The target is an ArnR1-like winged helix-turn-helix domain-containing protein from Bacteriophage sp.

Target sequence: MNTIDRKFQIKLLKEMLKVYPHEYVNYPTSSTPISRELLSNLEDLVSRGFIEIRTHEGDEGRIDAIMTNITEEGRKFLATLSD

Starting antibody Fv, with heavy chain (HC) and light chain (LC) each numbered sequentially: VH: QVQLQESGPGLVKPSETLSLTCTVSGGSISSGPAYWGWIRQPPGKGLEWIGSIVHTGRTFYNPSLKSRVTISVDTSKNQFSLKMNSMTAADTAVYYCARSGRRDEEDGKESYYPALDYWGQGTLVTVSS VL: QSALTQPPSVSGAPGQRVAISCTGSSAYIGADNYVHWYQQLPRTAPKLLIYGNSNRPSGVPDRFSGSQSGTSASLVITGLQPEDEADYFCQSSKILKAPKVFGTGTKVTVL

The predicted pose of the binder on its target:
Amino acid sequence: MNTIDRKFQIKLLKEMLKVYPHEYVNYPTSSTPISRELLSNLEDLVSRGFIEIRTHEGDEGRIDAIMTNITEEGRKFLATLSD
Amino acid sequence: QVQLQESGPGLVKPSETLSLTCTVSGGSISSGPAYWGWIRQPPGKGLEWIGSIVHTGRTFYNPSLKSRVTISVDTSKNQFSLKMNSMTAADTAVYYCARSGRRDEEDGKESYYPALDYWGQGTLVTVSS
Amino acid sequence: QSALTQPPSVSGAPGQRVAISCTGSSAYIGADNYVHWYQQLPRTAPKLLIYGNSNRPSGVPDRFSGSQSGTSASLVITGLQPEDEADYFCQSSKILKAPKVFGTGTKVTVL
């Protein structure tokens, strides 16, 4: 599943803001694996300029950590949402 | 519909810098989130991704080429550009610009795929004396 | 050293079925990436043929189909036609990690 979900993206941006200016880290867990849905929504946020991103790959070349940082444009976007 | 067109010199001397521009029409570089990319193809050979840029200026490069490549964007002109330093005969190729970021809508939901859904016609760049 | 391997050529008579494989390691074909296919007619730019493993863009005939299993992907052309004679490239794209890795390419010849 690779659906772009704005509510999910806003939740992600808010979590990144809580740790700003430090990187927010996503680790896979047995209950929250890194999925195509997460990755597609993060890639959309990168393409909009709202986040910066880097990944770490494990021994098999699969992504095993995702580090994100919300940008000034991402913070401006959240500020427009009020409430 | 989005159209892309490469422009620049077809001949480059060894050790000089290639400079190409891609002009986008039928859509805006900043109107839909996308990755704007450069790909090359040596005559009779396969495709090699060079790098991509998003409208905010963030770049992504093929690690094997990164030391020689600069990609830039000018959203006011609706263009993005490639500079590649220290050209050699091995860099002779057709150079394409393309857009990555196909979006589909199904049942009111948007889906995203990192596919190259629009390509320019390509421009041959020859490196020779 | 291409990370994605395709047969150099395949051939078939008109009306026949041909299949093109695209094989790689789990680093390039697996659960965290997509395979896309491009058709390149002689002296033209590549055109998107299949995306996200199996989706067809509007205007691509349904005789073209794609699939992915394990570390392999496949493009199938049924009802082969003379205008299908072209080069075909697979491409792996890791989401978020923007290396666009292309397959070695396959020439399809219509006999």
């Amino acid at each position: 599943m690779n659906t772009i979900d704005r509510k999910f993206q806003i939740k992600l941006l808010k979590e990144m803001l809580k740790v700003y200016p430090h990187e927010y880290v996503n680790y896979p867990t047995s209950s929250t694996p890194i999925s195509r849905e997460l990755l597609s929504n993060l890639e959309d946020l990168v393409s909009r300029g709202f986040i910066e991103i880097r990944t770490h790959e494990g021994d098999e070349g699969r992504i095993d950590a995702i580090m994100t940082n919300i940008t000034e444009e991402g913070r401006k976007f959240l500020a427009t949402l009020s409430d | 519909q989005v159209q892309l067109q490469e422009s620049g010199p077809g001949l480059v001397k060894p050790s000089e810098t290639l400079s190409l521009t891609c002009t986008v029409s039928g859509g805006s570089i900043s109107s839909g989130p996308a990755y704007w990319g450069w790909i090359r193809q040596p005559p009779g050979k396969g495709l090699e991704w060079i790098g991509s840029i998003v409208h905010t200026g963030r770049t992504f490069y093929n690690p094997s080429l990164k030391s020689r490549v600069t990609i830039s964007v000018d959203t006011s002109k609706n263009q993005f550009s490639l500079k590649m330093n220290s050209m050699t005969a091995a860099d002779t190729a057709v150079y394409y610009c393309a857009r990555s970021g196909r979006r589909d809508e199904e049942d009111g939901k948007e889906s995203y795929y990192p596919a190259l859904d629009y390509w320019g016609q390509g421009t041959l760049v020859t490196v020779s004396s | 050293q291409s990370a994605l391997t395709q047969p150099p050529s395949v051939s078939g008579a008109p009306g026949q079925r041909v299949a093109i494989s695209c094989t790689g390691s789990s680093a390039y074909i697996g659960a965290d990436n997509y395979v896309h296919w491009y058709q390149q007619l002689p002296r033209t730019a590549p055109k998107l043929l299949i995306y996200g493993n199996s989706n067809r863009p509007s205007g691509v005939p349904d005789r073209f189909s794609g699939s992915q299993s394990g570390t392999s992907a496949s493009l199938v052309i049924t009802g082969l036609q003379p205008e299908d004679e072209a080069d075909y490239f697979c491409q792996s794209s890791k989401i978020l990690k923007a290396p666009k890795v292309f397959g070695t390419g396959t020439k399809v010849t219509v006999l």

Every structure here is a prediction, and every statement about binding is inferred from those predictions rather than measured.

The first mutant, HC Y112->W in CDR-H3, is predicted to weaken binding. The tyrosine rests against target I4 and E43, hydrogen bonds to E43, and reaches target N2 through its backbone. With tryptophan, the complex cannot be modelled reliably. The larger ring may fit poorly here, and it lacks the hydroxyl that suits a neighbouring carboxylate. The starting design remains the current lead.

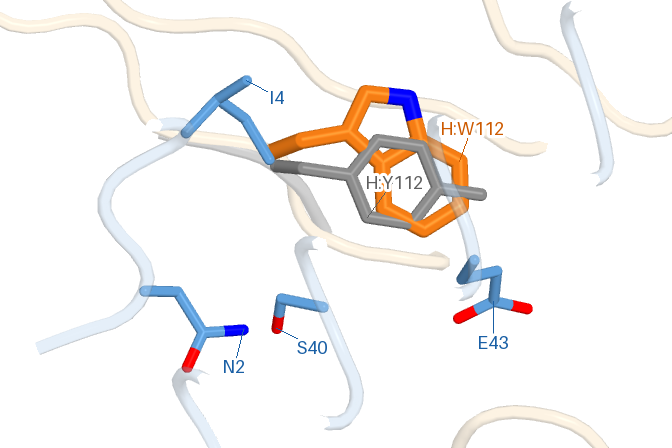
HC Y112->W, with the old side chain in gray, the new one in orange, and target N2, I4, S40 and E43 in blue. In every panel, a dashed line is a polar contact in that particular model; the discussion ignores those that don't recur across predictions.

Combining HC Y35->N in CDR-H1 with HC P114->I in CDR-H3 has a strongly negative predicted effect. HC Y35 lies across E43, V46 and S47 on a target helix and hydrogen bonds to the E43 backbone, while HC P114 only grazes that glutamate. The mutant has no dependable binding geometry. Asparagine may be too small and polar to cover the helix, but either substitution could be responsible.

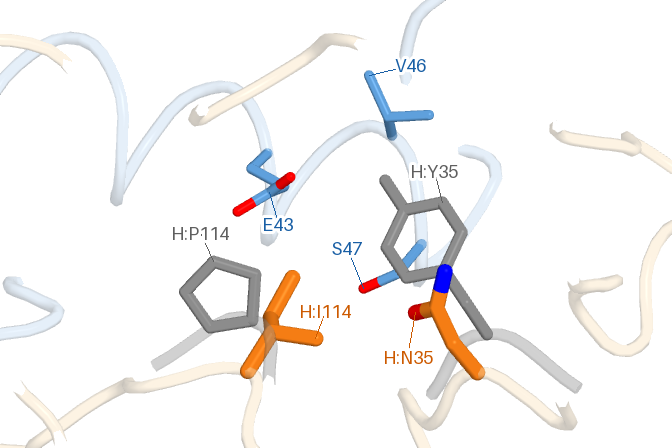
HC Y35->N and HC P114->I beside target E43, V46 and S47.

HC Y35->I together with HC E110->D in CDR-H3 is expected to give a much weaker binder. HC E110 leans on target I4, and their backbones share a hydrogen bond. Aspartate keeps the charge but shortens the side chain, while isoleucine removes the ring and hydroxyl of HC Y35. The new placement is too uncertain to show which change matters more.

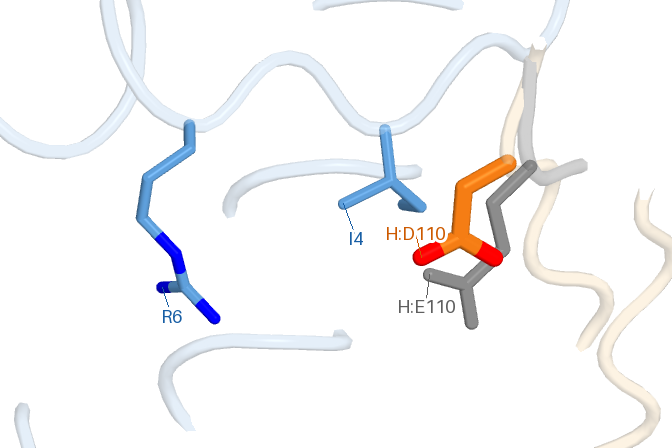
HC E110->D near target I4 and R6.

LC Y34->Q, in CDR-L1, is predicted to strengthen binding. The tyrosine hydrogen bonds to target N2 and presses against both N2 and R36. Glutamine keeps that bond and the target R36 contact but gives up the packing against N2, and the backbone of LC G30 loses its bond to R36. A slim, flexible amide seems sufficient at this polar spot, though the contacts do not explain the gain. This mutant becomes the current lead.

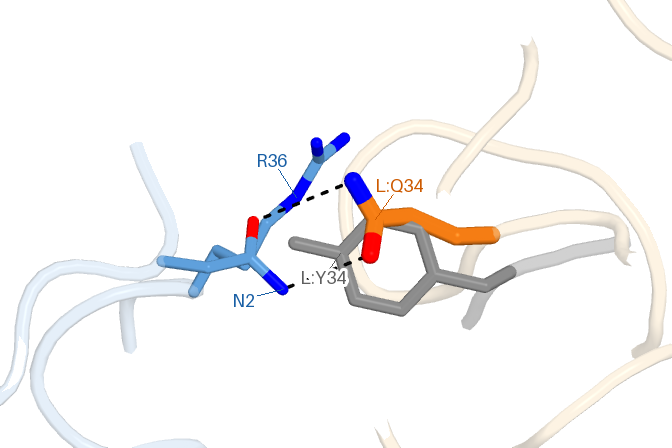
LC Y34->Q with target N2 and R36.

On that new background, HC R103->N in CDR-H3 underperforms badly in silico. The arginine forms a salt bridge with target D44 and a hydrogen bond with target S47, despite the positive charge of target R48 nearby. Short, neutral asparagine makes no lasting contact. HC Y35 also loses its bond to the target E43 backbone, and LC Q34 slips off target R36, suggesting that the arginine helps seat the wider interface.

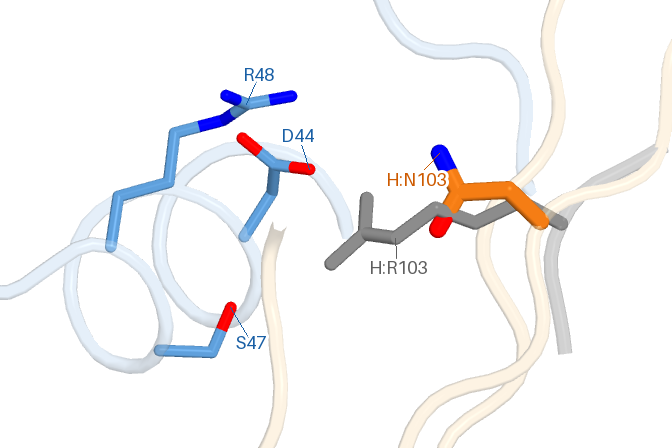
HC R103->N facing target D44, S47 and R48.

The pair HC Y35->T and LC L96->F, the latter in CDR-L3, is predicted to be harmful. Of the tyrosine's partners, threonine retains only target S47. LC L96 nestles against target L39, L42, E43, I53 and T55, a largely hydrophobic patch. Phenylalanine keeps most of this, but loses target T55 and a hydrogen bond from its own backbone to target E43. Some packing appears elsewhere, while HC R58 loses its bond to the target I53 backbone. The cost cannot be assigned to either substitution alone.

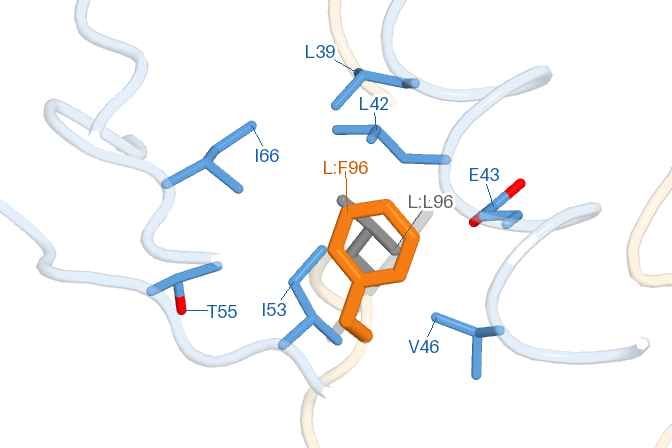
LC L96->F among target L39, L42, E43, V46, I53, T55 and I66.

With HC Y113->W in CDR-H3 and LC D32->K in CDR-L1, predicted binding falls sharply. In the current lead, HC Y113 sits against target N2 and LC D32 forms a salt bridge with target R62. No trustworthy complex emerges for the mutant. Lysine could turn that attraction into repulsion, although the bulkier tryptophan may also contribute.

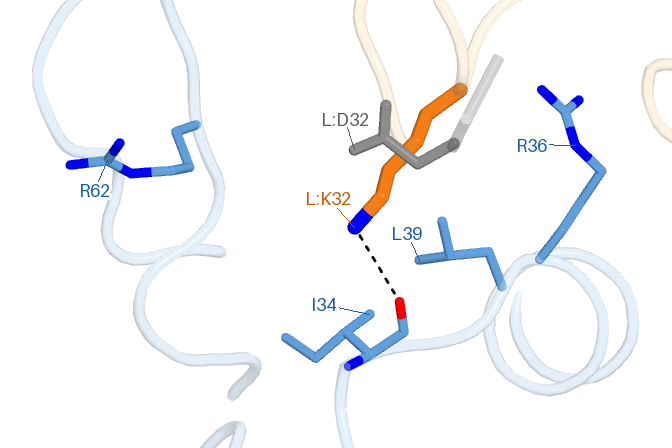
LC D32->K near target I34, R36, L39 and R62.

HC Y35->A plus HC S111->G in CDR-H3 is predicted to weaken binding greatly. Alanine holds none of the tyrosine's contacts with the target helix, and glycine only brushes target N2, where serine was packed. HC P114 moves against target E43 and LC D32 bonds to the target I63 backbone, but these gains apparently cannot offset trimming both side chains.

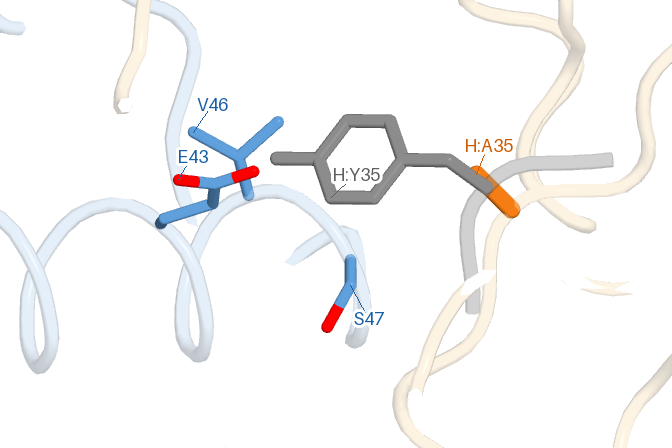
HC Y35->A opposite target E43, V46 and S47.

The next mutant pairs HC R103->Q with the reversion LC Q34->Y, and it is expected to be a far weaker binder. Glutamine is longer than the asparagine tried earlier, but it is equally unable to form a salt bridge with target D44. The reversion also undoes a favourable change beside target N2 and R36. Both plausibly hurt, though the modelled complex is too uncertain to inspect.

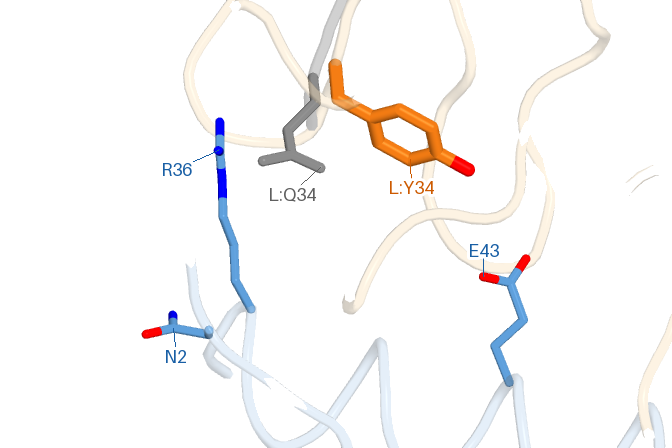
LC Q34->Y with target N2, R36 and E43.

In CDR-H2, HC T56->D and HC R58->K together are predicted to be very harmful. HC T56 lies at the fringe of target G49 and E73, and HC R58 hydrogen bonds to the backbone of target I53 in a strand. The mutant finds no convincing fit. Aspartate might be repelled by target E73, and lysine might miss the backbone bond despite preserving the charge, but neither is tested alone.

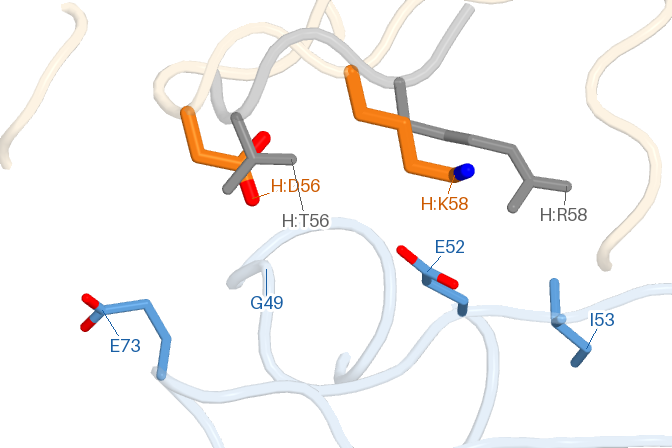
HC T56->D and HC R58->K beside target G49, E52, I53 and E73.

For HC P33->Q in CDR-H1, the predicted effect is large and negative. Proline fits against target S47 and R48 at the end of the helix, whereas glutamine hardly engages either. The compact ring probably supplies both a snug surface and a restraint on the loop's shape, which a flexible polar side chain would not replace.

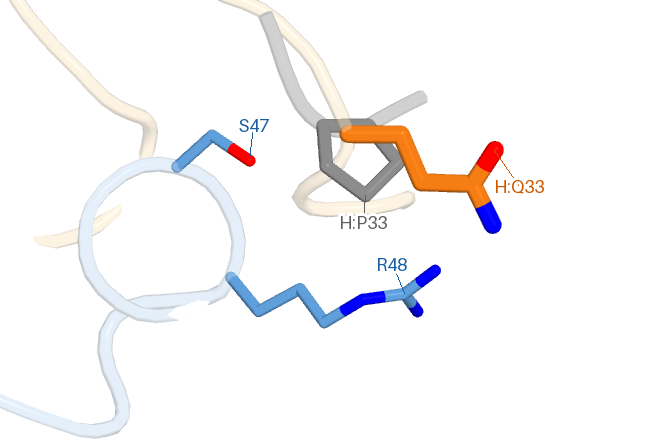
HC P33->Q next to target S47 and R48.

HC Y35->K on its own underperforms the current lead in silico. Lysine gains a salt bridge with target E43, and HC R58 settles against target E52. However, the tyrosine's hydrogen bond to the helix backbone is gone, as is its coverage of target E43, V46 and S47. A charge pair here seems to be a poor trade for that close packing.

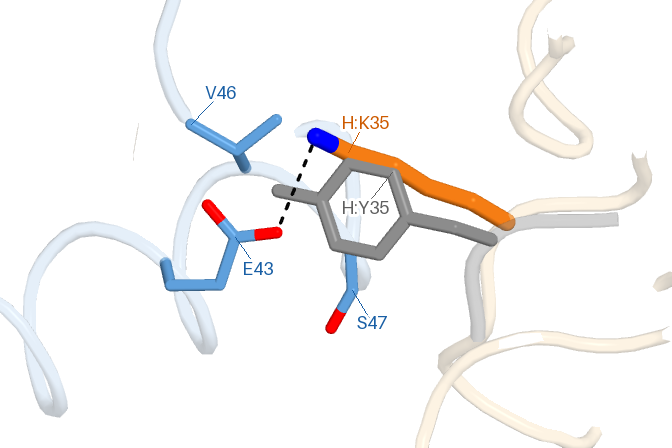
HC Y35->K with target E43, V46 and S47.

HC V54->I in CDR-H2, combined with HC S111->T, is predicted to be helpful. Each side chain grows by a carbon. Threonine extends the serine's contact with target N2 to include M1, while isoleucine trades the valine's packing against target S47 for glancing contact with V46, S47 and G49. Elsewhere, HC R58 meets target E52, HC P114 meets target E43, and LC G30 regains its bond to target R36, although LC I95 leaves target E43. The benefit may come from either substitution or from this broader settling. Both are carried forward in the current lead.

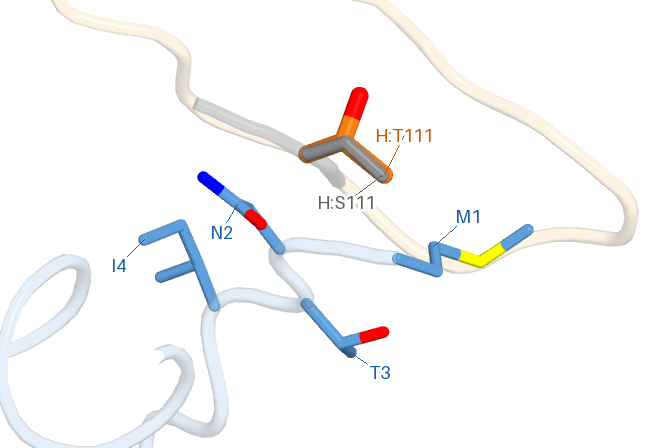
HC S111->T alongside target M1, N2, T3 and I4.

LC A98->F in CDR-L3 is predicted to be harmless, leaving binding about the same. Neither side chain makes consistent contact with the target, although nearby LC I95 returns to target E43. An added ring presumably offers little when it has no target surface to cover, and the current lead keeps its alanine.

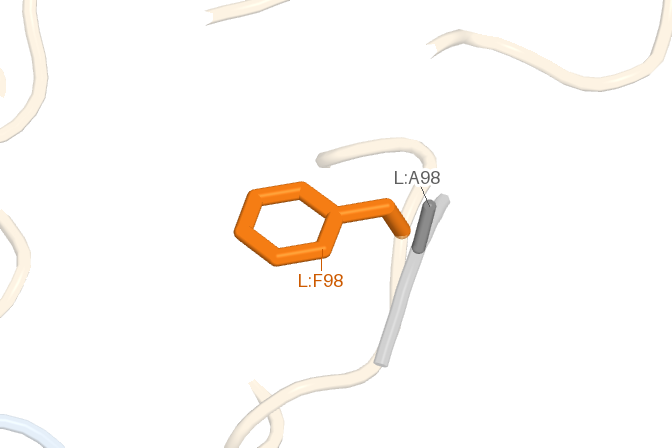
LC A98->F, with no target residue close enough to be drawn.

Making HC Y35->I together with LC A98->F leaves predicted binding essentially unchanged. Isoleucine keeps target S47 but gives up target V46 and the bond to the E43 backbone. HC P33 also loses target S47, and LC F98 again stays clear of the target. Since the phenylalanine is neutral alone, isoleucine appears tolerated in this background. Its earlier poor showing may therefore reflect HC E110->D or the older background. Neither substitution is adopted here.

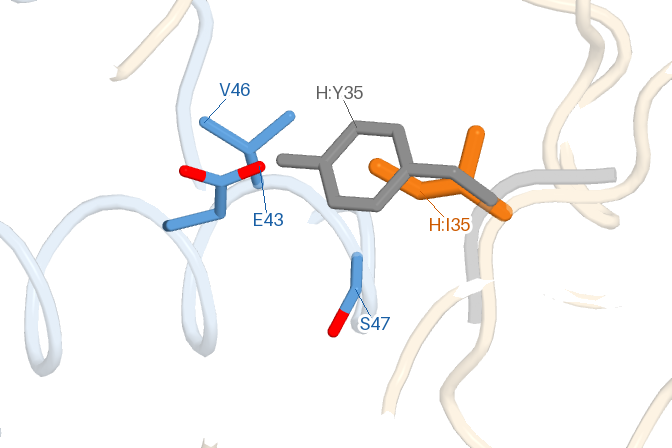
HC Y35->I near target E43, V46 and S47.

HC Y35->I paired with HC P114->L outperforms the current lead in silico. Isoleucine now only skims target S47, and leucine takes over the proline's contact with target E43. HC Y112 gains packing against target D44 and a hydrogen bond to target S47, as HC R103 loses its own bond to that serine. LC S26 reaches target E60, while HC F60 leaves target V46 and LC G30 releases target R36.

The preceding mutants point to the leucine, or its combination with isoleucine, as the source of the gain. Perhaps a smaller residue at HC 35 leaves room for a larger one at HC 114 and lets CDR-H3 reseat. This pair joins the current lead.

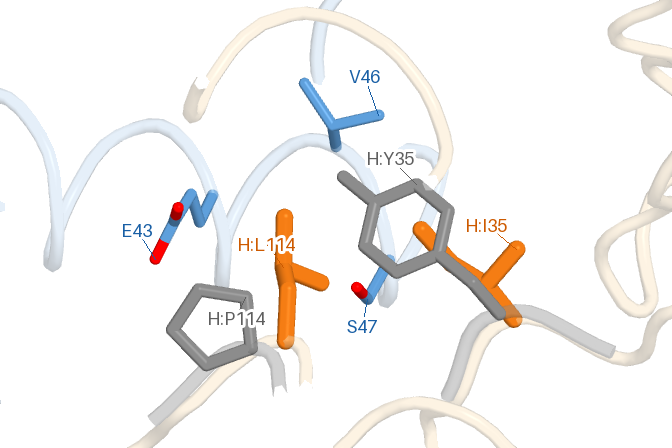
HC Y35->I and HC P114->L beside target E43, V46 and S47.

A mutant with LC G30->P in CDR-L1 and LC L96->W is expected to be a weaker binder. Proline loses the glycine's faint contact with target R36. Tryptophan keeps the leucine's present partners, target I53 and T55, and adds L39 and E43, while HC F60 returns to target V46. Yet LC D32 and LC K94 both lose their hold on target I63. The large ring or the rigid proline may displace the LC loops, and the current lead stands.

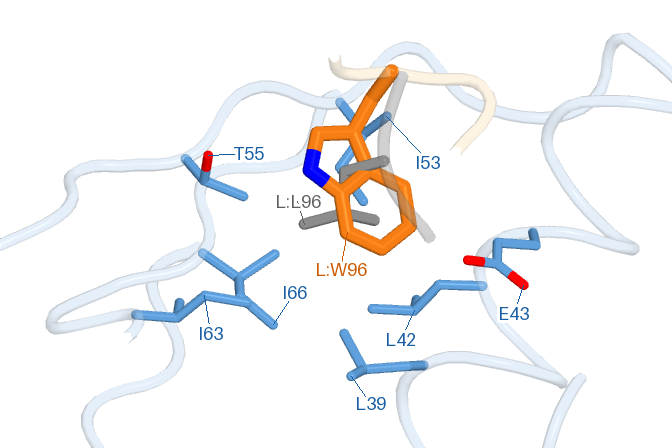
LC L96->W among target L39, L42, E43, I53, T55, I63 and I66.

The best design overall carries HC Y35->I, HC V54->I, HC S111->T, HC P114->L and LC Y34->Q. It is predicted to bind far better than the starting antibody, and its interface is modelled with confidence.

Final sequence: VH: QVQLQESGPGLVKPSETLSLTCTVSGGSISSGPAIWGWIRQPPGKGLEWIGSIIHTGRTFYNPSLKSRVTISVDTSKNQFSLKMNSMTAADTAVYYCARSGRRDEEDGKETYYLALDYWGQGTLVTVSS VL: QSALTQPPSVSGAPGQRVAISCTGSSAYIGADNQVHWYQQLPRTAPKLLIYGNSNRPSGVPDRFSGSQSGTSASLVITGLQPEDEADYFCQSSKILKAPKVFGTGTKVTVL

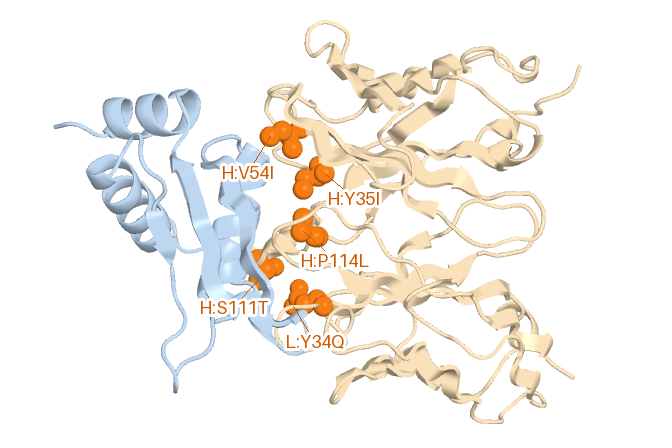
The whole final complex, with the target in pale blue, the binder in pale orange, and side chains that differ from the start as orange spheres.

The predictions favour a binder whose CDR-H3 spans the target's N-terminus and the helix bearing E43, D44 and S47. HC E110 and HC Y112 pair backbone to backbone with target I4 and N2, respectively, and HC T111 and HC Y113 pack around that asparagine. Along the helix, the preferred residues are arginine at HC 103 for target D44, tyrosine at HC 112 for packing and hydrogen bonding, and compact proline at HC 33 against target R48. Isoleucine at HC 35 and leucine at HC 114 are favoured as a pair, and HC R58 stays against target E52.

On the LC side, the predictions favour glutamine at LC 34 beside target N2 and R36, and aliphatic side chains at LC 95 and LC 96 over target L39, L42 and I53. LC K94 supplies a positive charge for target E57, and LC D32 accepts a hydrogen bond from the target I63 backbone.

The clearest things to avoid are a neutral amide at HC 103, glutamine at HC 33, lysine at HC 35 and tryptophan at HC 112. Larger aromatics at HC 113 or LC 96, small residues at HC 35, charge reversal at LC 32 and an acid at HC 56 also look unfavourable, though each appears only alongside another substitution. As HC Y35->I shows, a residue's predicted value can depend heavily on what changes around it.